# Mutating a minibinder against an Arcanobacterium pyrophosphohydrolase

The target was a (deoxy)nucleoside triphosphate pyrophosphohydrolase from Arcanobacterium.

Target sequence: MAGVESENDVSEKIIRVSGGIFYQAGKILAAQRASGRDLAEYWEFPGGKIEAGESGREALYRELKEELQVEAEIGEFFARSTYRYSFGTVILDTYFCAWRSGDWKLHVHKELRWLAISELLTLQWAPADVPIIEKLLQEDFSAGIY

Starting binder sequence: MEKFTLKEGIEIIKRILPVLGHIVEKSLEEIKESSSEEEKERLRRKLVRIILMFGRMIVKVIENIQ

All structures and outcomes here are computed predictions, assessed at the binding interface rather than measured.

## Phenylalanine 4 to glutamine, isoleucine 50 to alanine, methionine 57 to tyrosine

The first candidate ranked far lower than the starting design, and the prediction could not place it reliably. In the starting binder, Phe4 in the N-terminal loop lay against the target's Thr122, while Ile50 and Met57 on helix 2 met the target's Gln138 and Ser118. Three nonpolar contacts changed together, so none could be blamed alone.

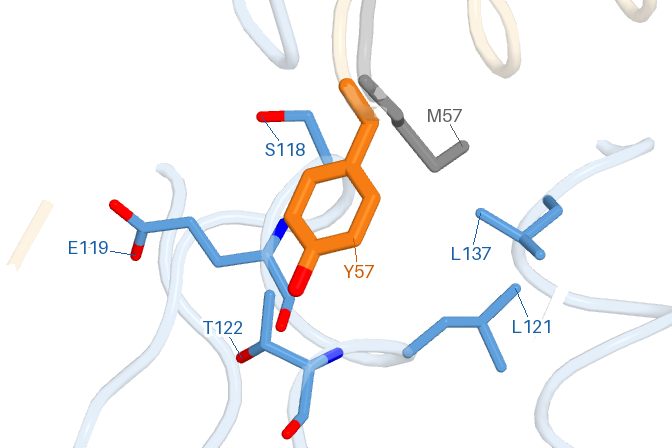
Methionine 57 to tyrosine, overlaid on the earlier pose near Ser118, Leu121 and Leu137, with the old side chain gray, the new one orange and target residues blue. Throughout, dashed lines are the polar contacts of just the one model drawn; the discussion ignores those that don't recur across predictions.

## Arginine 15 to histidine, arginine 49 to leucine

Predicted affinity was far lower, with no dependable binding pose. From helix 1, Arg15 had hydrogen-bonded to the target backbone at Leu121, Thr122 and Leu123, whereas Arg49 on helix 2 had no stable partner. Histidine lacks arginine's reach and its fan of hydrogen-bond donors, making position 15 the likelier culprit.

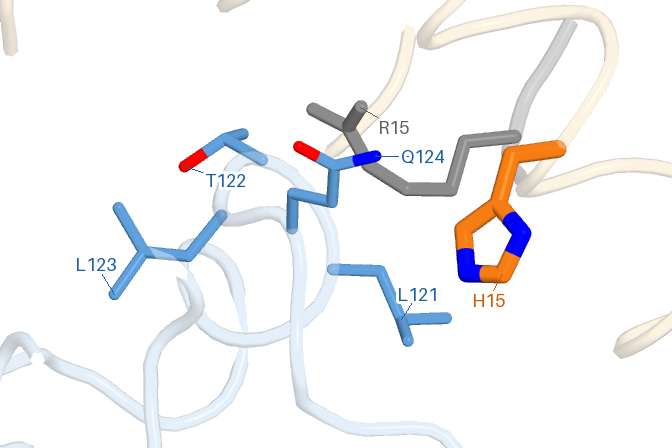
Arginine 15 to histidine beside the target's Leu121 through Gln124.

## Lysine 46 to arginine, isoleucine 50 to threonine, lysine 60 to glutamate

These helix 2 mutations came out ahead in the prediction, and the candidate became the current lead. Where Lys46 had only grazed the target's Gln138, Arg46 packed against it and made a hydrogen bond. The smaller Thr50 gave up most of isoleucine's contact with that glutamine, and position 60 still just brushed the target's Ser118.

The binder's Arg49 now bonded to the Gln138 backbone and lay against the target's Asp140, although Arg15 lost its bond to Leu123. Polar contacts around the glutamine plausibly outweighed the lost packing.

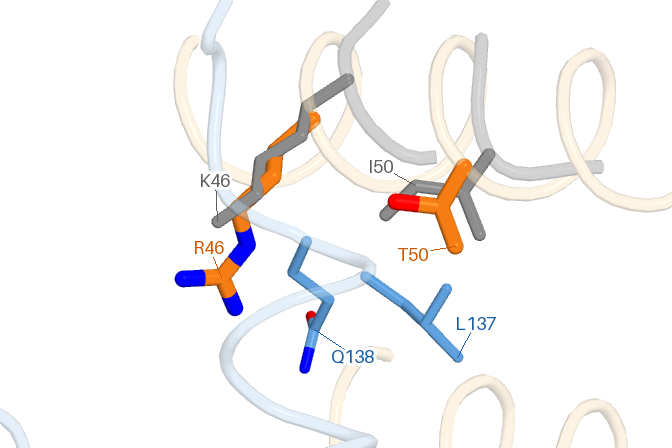
Isoleucine 50 to threonine and lysine 46 to arginine beside the target's Leu137 and Gln138.

## Phenylalanine 54 to tyrosine, methionine 57 to serine

The calculation strongly disfavored this pair and gave no trustworthy placement. Phe54 on helix 2 had rested on the target's Leu121 and Leu137, and Met57 on Ser118. A hydroxyl may be costly to bury between leucines, and serine probably could not fill the space methionine left.

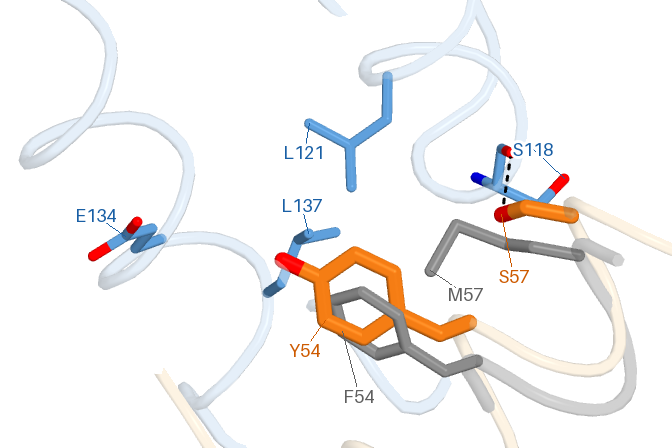
Phenylalanine 54 to tyrosine and methionine 57 to serine near the target's Ser118, Leu121 and Leu137.

## Methionine 1 to isoleucine, isoleucine 12 to tyrosine, lysine 26 to arginine

This candidate fell far behind the current lead in the prediction. On helix 1, Tyr12 kept isoleucine's contact with the target's Thr122, added Leu121 and bonded to the Ser118 backbone. Positions 1 and 26 were marginal before and after. However, the binder's Phe4 came off Thr122, and Arg15 stopped packing against the target's Leu123 and Gln124, suggesting that the ring made its contacts at its neighbors' expense.

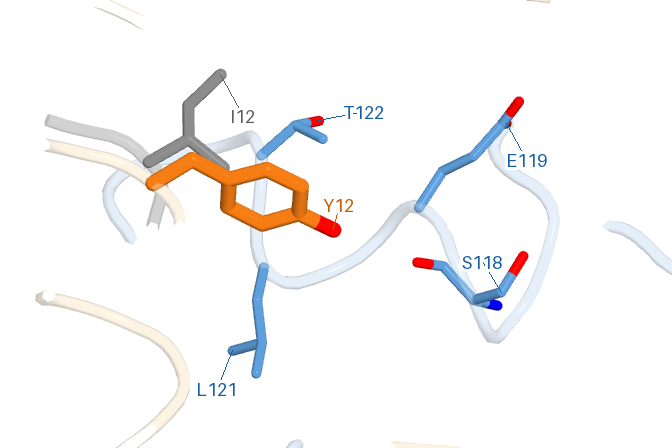
Isoleucine 12 to tyrosine beside the target's Ser118, Leu121 and Thr122.

## Arginine 46 to lysine, phenylalanine 54 to glutamate, valine 61 to phenylalanine

The candidate ranked lower. Lys46 stayed against the target's Gln138 without the hydrogen bond, Glu54 traded Leu121 for Ser118 while keeping Leu137, and position 61 remained peripheral. The binder's Ser27 and Thr50 picked up hydrogen bonds, but Phe4 lost the target's Thr122 and Arg15 its bond to Leu121. A carboxylate was probably a poor replacement for a ring covering two leucines.

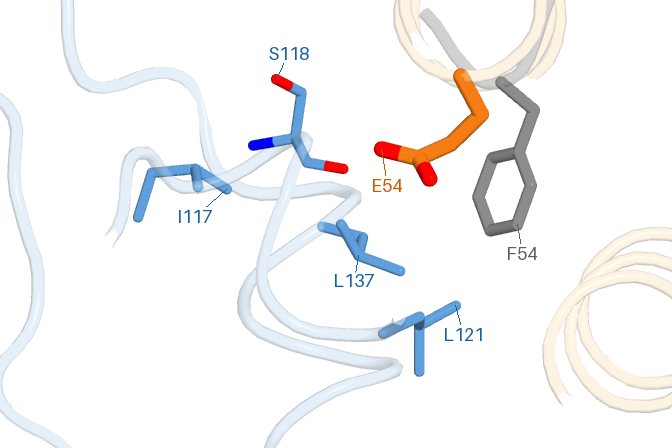
Phenylalanine 54 to glutamate among the target's Ser118, Leu121 and Leu137.

## Arginine 15 to phenylalanine, isoleucine 23 to lysine, phenylalanine 54 to glutamine

Predicted affinity dropped sharply, and the binder's position became uncertain. Phe15 could not reproduce arginine's hydrogen bonds to the target backbone. Lys23 put a charge where isoleucine on helix 1 had packed against the target's Glu134 and Gln138, and Gln54 brought an amide to the two leucines. Any of these could have been damaging.

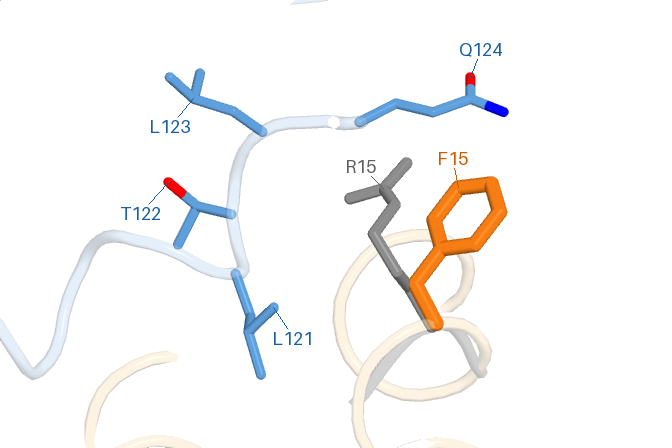
Arginine 15 to phenylalanine, overlaid on the earlier pose beside the target's Leu121 through Gln124.

## Methionine 1 to leucine, valine 19 to histidine

The calculation disfavored these mutations. His19 on helix 1 preserved valine's packing against the target's Leu121 and Glu134 and added a hydrogen bond to the glutamate, while position 1 still hardly engaged. Elsewhere in the binder, His22 stopped packing on Glu134, Arg15 lost its Leu121 bond, Phe4 left Thr122, and Glu60 approached the target's like-charged Glu119. The larger histidine may have unsettled a snug fit.

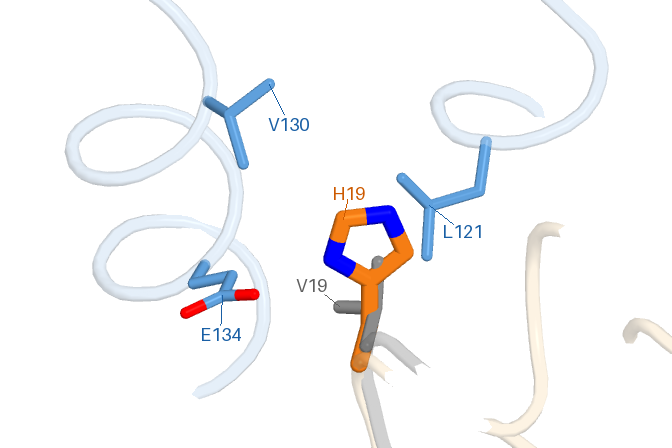
Valine 19 to histidine beside the target's Leu121, Val130 and Glu134.

## Arginine 46 to alanine, arginine 56 to tyrosine

This pair came out behind in the prediction. Ala46 lost arginine's hold on the target's Gln138, and position 56 had no lasting contact either way. The binder's Arg49 also let go of Gln138 and Asp140, while Met53 left the target's Leu137 and joined Phe54 against Phe141. That new packing apparently did not repay the lost polar contacts.

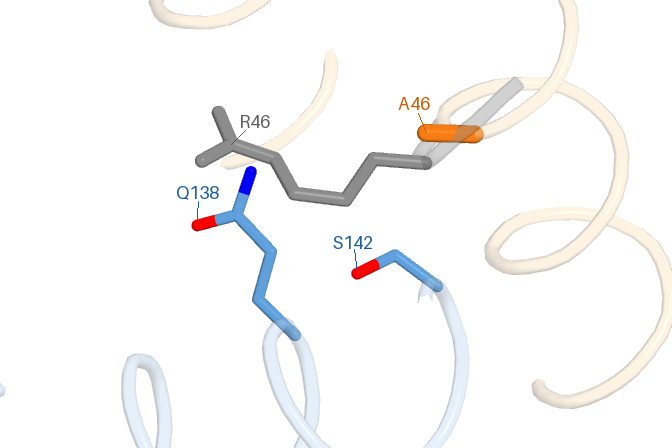
Arginine 46 to alanine near the target's Gln138 and Ser142.

## Arginine 49 to tyrosine, methionine 53 to valine

The candidate ranked far below the current lead. Tyr49 gave up the target's Gln138 backbone and Asp140 for a glancing contact with Tyr146. One turn along helix 2, Val53 met the target's Phe141 instead of Leu137. Losing both a positive charge beside the aspartate and a long side chain on the leucine offered a reasonable explanation.

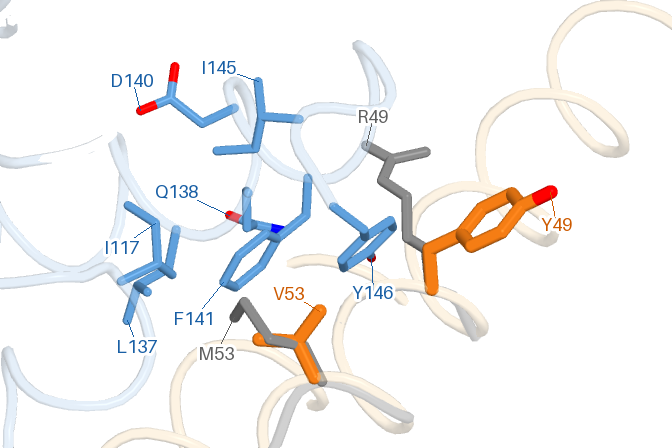
Arginine 49 to tyrosine and methionine 53 to valine near the target's Leu137, Gln138, Asp140, Phe141 and Tyr146.

## Threonine 50 to glutamine, valine 61 to isoleucine

Here too, predicted affinity was much lower. Unlike the lightly engaged threonine, Gln50 packed against the target's Gln138 and bonded to its backbone, but the binder's Arg49 lost its own bond there, so the two may have competed. Arg15 and Ile23 each shed a packing contact as well, and position 61 lost its faint touch on the target's Thr122.

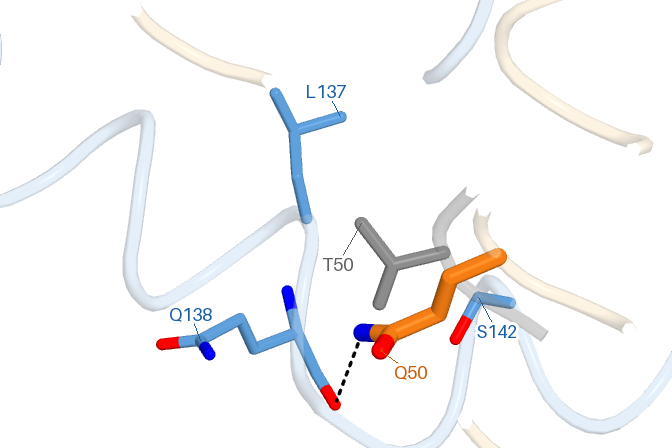
Threonine 50 to glutamine beside the target's Leu137, Gln138 and Ser142.

## Isoleucine 12 to phenylalanine, arginine 46 to leucine

The calculation heavily disfavored this candidate and settled on no convincing pose. Ile12 had fitted against the target's Thr122, where a ring may be too bulky, as the earlier tyrosine suggested. Leu46 also had no way to keep arginine's hydrogen bond to the target's Gln138.

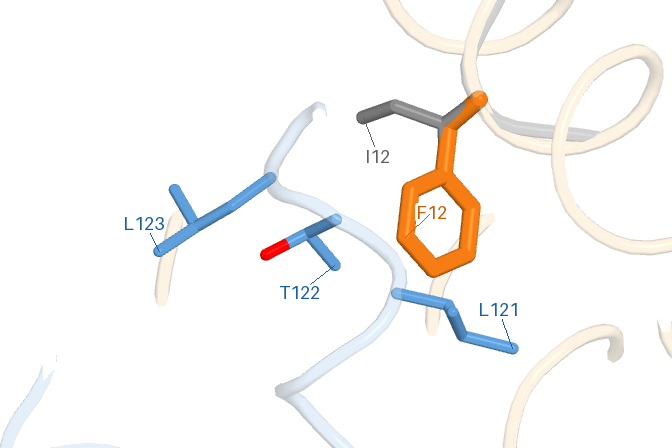
Isoleucine 12 to phenylalanine, overlaid on the earlier pose beside the target's Leu121, Thr122 and Leu123.

## Lysine 14 to glutamate, methionine 53 to phenylalanine

Predicted affinity was higher, and this candidate took over as the current lead. Phe53 packed against the target's Ile117 and Ser118 rather than Leu137, and the binder's Met57 picked up that leucine, so helix 2 appeared to cover more of the hydrophobic surface. Position 14 on helix 1 had no consistent target contact as either residue, though an indirect contribution could not be excluded.

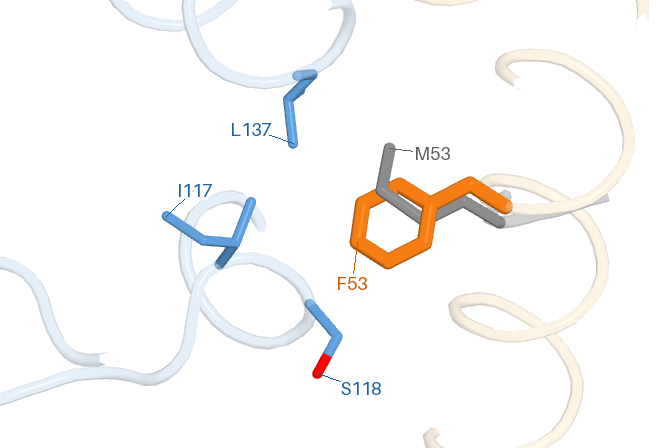
Methionine 53 to phenylalanine beside the target's Ile117, Ser118 and Leu137.

## Arginine 15 to asparagine, arginine 46 to phenylalanine, methionine 57 to phenylalanine

These mutations ranked far lower and left the pose unresolved. Asn15 was polar but probably too short to reach the target backbone at Leu121 and Thr122. Phe57 put a rigid ring where flexible methionine had spanned the target's Ser118 and Leu137. Arg46 only skimmed Gln138 in the current lead, so it had less to lose.

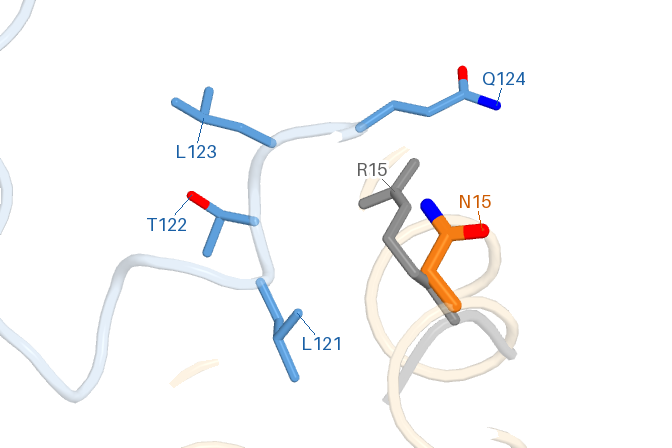
Arginine 15 to asparagine, overlaid on the earlier pose beside the target's Leu121 through Gln124.

## Histidine 22 to tyrosine, arginine 49 to leucine

This pair finished far behind in the prediction, without a reliable complex. His22 on helix 1 had hydrogen-bonded to the target's Glu134, and tyrosine's donor would sit much farther out. Leu49 could neither bond to the target's Gln138 backbone through its side chain nor complement Asp140. Two polar anchors were thus altered at once.

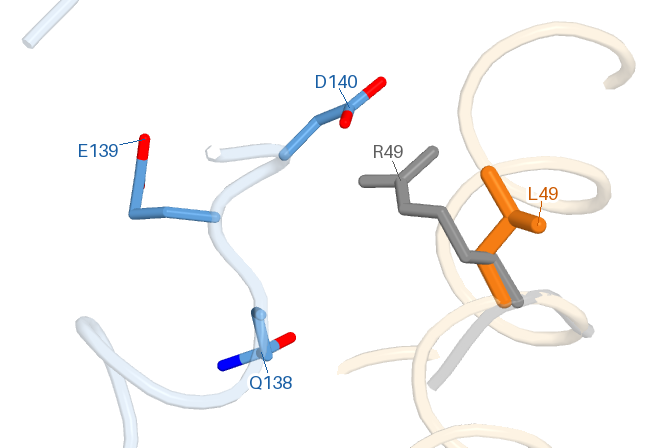
Arginine 49 to leucine, overlaid on the earlier pose beside the target's Gln138, Glu139 and Asp140.

## Phenylalanine 4 to tyrosine, arginine 49 to tyrosine, phenylalanine 53 to tyrosine

The three tyrosines were strongly disfavored by the calculation. Tyr53 bonded to the target's Ser118 backbone and Asp140 and packed against Leu137 and Phe141, but left Ile117. Tyr49 exchanged the target's Gln138 and Asp140 for Phe141 and Tyr146, while Tyr4 loosened from Thr122 and Met1 from Glu119. With so much gained, the contacts did not readily explain the size of the drop.

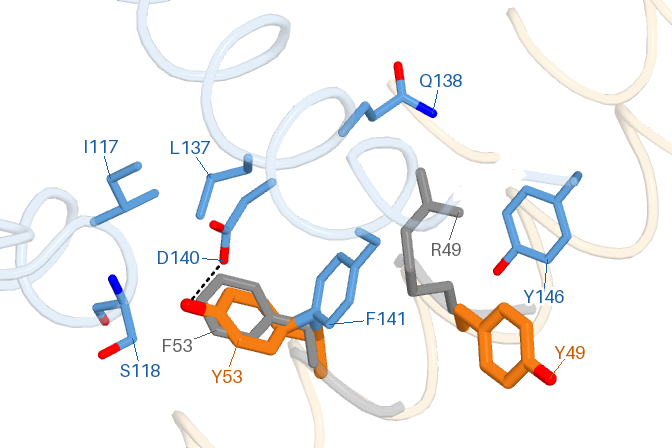
Phenylalanine 53 to tyrosine and arginine 49 to tyrosine near the target's Ser118, Leu137, Asp140, Phe141 and Tyr146.

## Arginine 15 to alanine, phenylalanine 54 to isoleucine

Predicted affinity fell steeply, and no credible pose emerged. Ala15 removed the side chain that bonded to the target backbone at Leu121 and Thr122. Ile54 stayed hydrophobic, but its shorter, branched shape may not have bridged the target's Leu121 and Leu137.

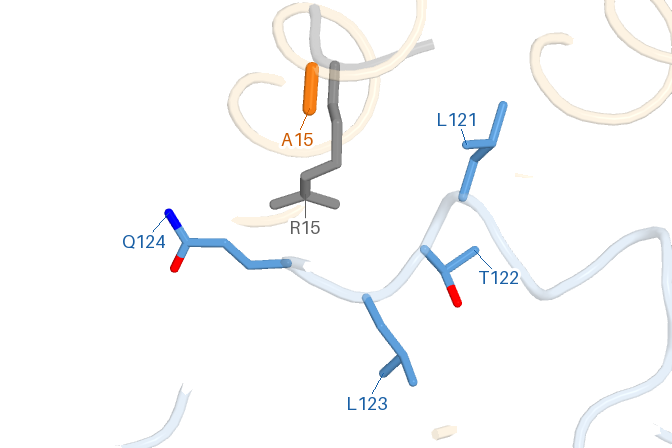
Arginine 15 to alanine beside the target's Leu121 through Gln124.

## Glutamate 2 to arginine, proline 18 to methionine

This candidate ranked higher and became the current lead. Glu2's original salt bridge to the target's Arg113 had already faded to a faint contact, and Arg2 now placed a like charge there. Position 18 made no regular target contact before or after, while the binder's Arg15 shifted its packing from Leu123 to Leu121. These contacts scarcely explained the gain; removing a proline may have steadied helix 1 between Arg15 and Val19.

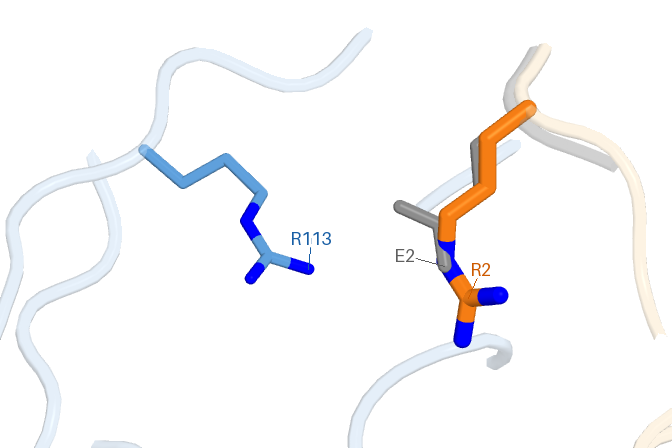
Glutamate 2 to arginine near the target's Arg113.

## Isoleucine 16 to leucine, isoleucine 23 to arginine

The pair came out far behind in the prediction, which could not position the binder with confidence. Ile16 on helix 1 had packed against the target's Leu121, where even an isomer might fit differently. Arg23 offered a charge to the target's Glu134, but, like the earlier lysine, may have suited the site less than a compact hydrophobic group.

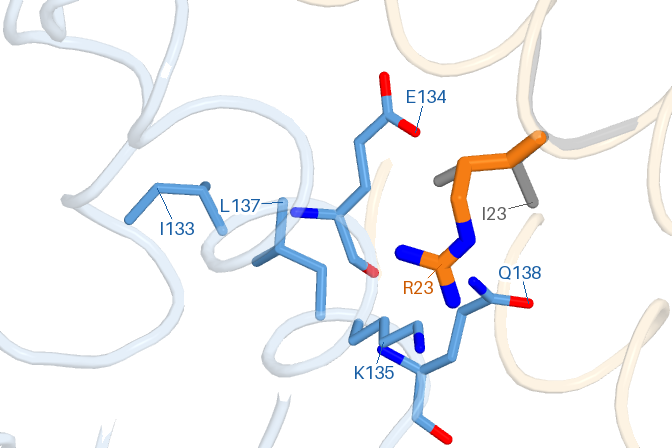
Isoleucine 23 to arginine, overlaid on the earlier pose near the target's Glu134, Leu137 and Gln138.

## What the predictions favor against this target

The best design carried Arg2, Glu14, Met18, Arg46, Thr50, Phe53 and Glu60. It ranked far higher than the start, with a confidently predicted interface.

Final binder sequence: MRKFTLKEGIEIIERILMVLGHIVEKSLEEIKESSSEEEKERLRRRLVRTILFFGRMIVEVIENIQ

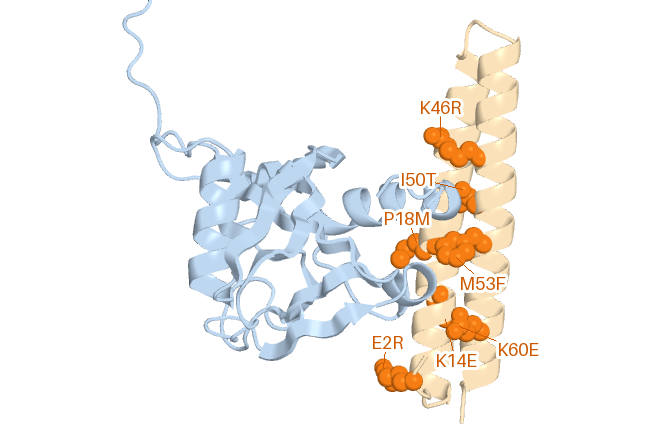
The whole final complex, with the target pale blue, the binder pale orange and side chains that differ from the start as orange spheres.

Every candidate combined mutations, so the preferences at single positions remain inferences. The predictions favored a hydrophobic center: the binder's Ile16 and Val19 on the target's Leu121, Phe54 across Leu121 and Leu137, flexible Met57 on Ser118 and Leu137, and aromatic Phe53 on Ile117 and Ser118. Beside it, Phe4 and Ile12 covered the target's Thr122, and Ile23 met Glu134 and Gln138.

Around that center they favored hydrogen-bond donors of the right length: the binder's Arg15 to the Leu121 backbone, His22 to Glu134, and Arg49 to the Gln138 backbone beside Asp140. A small threonine at binder position 50 seemed to leave Arg49 room, and helix 1 may do better without proline.

The calculation disfavored every candidate that replaced the binder's Arg15, Arg49, Phe54 or Met57, put a ring at position 12, or put a positive charge at 23. New hydrogen bonds that came at the cost of established contacts were also best avoided.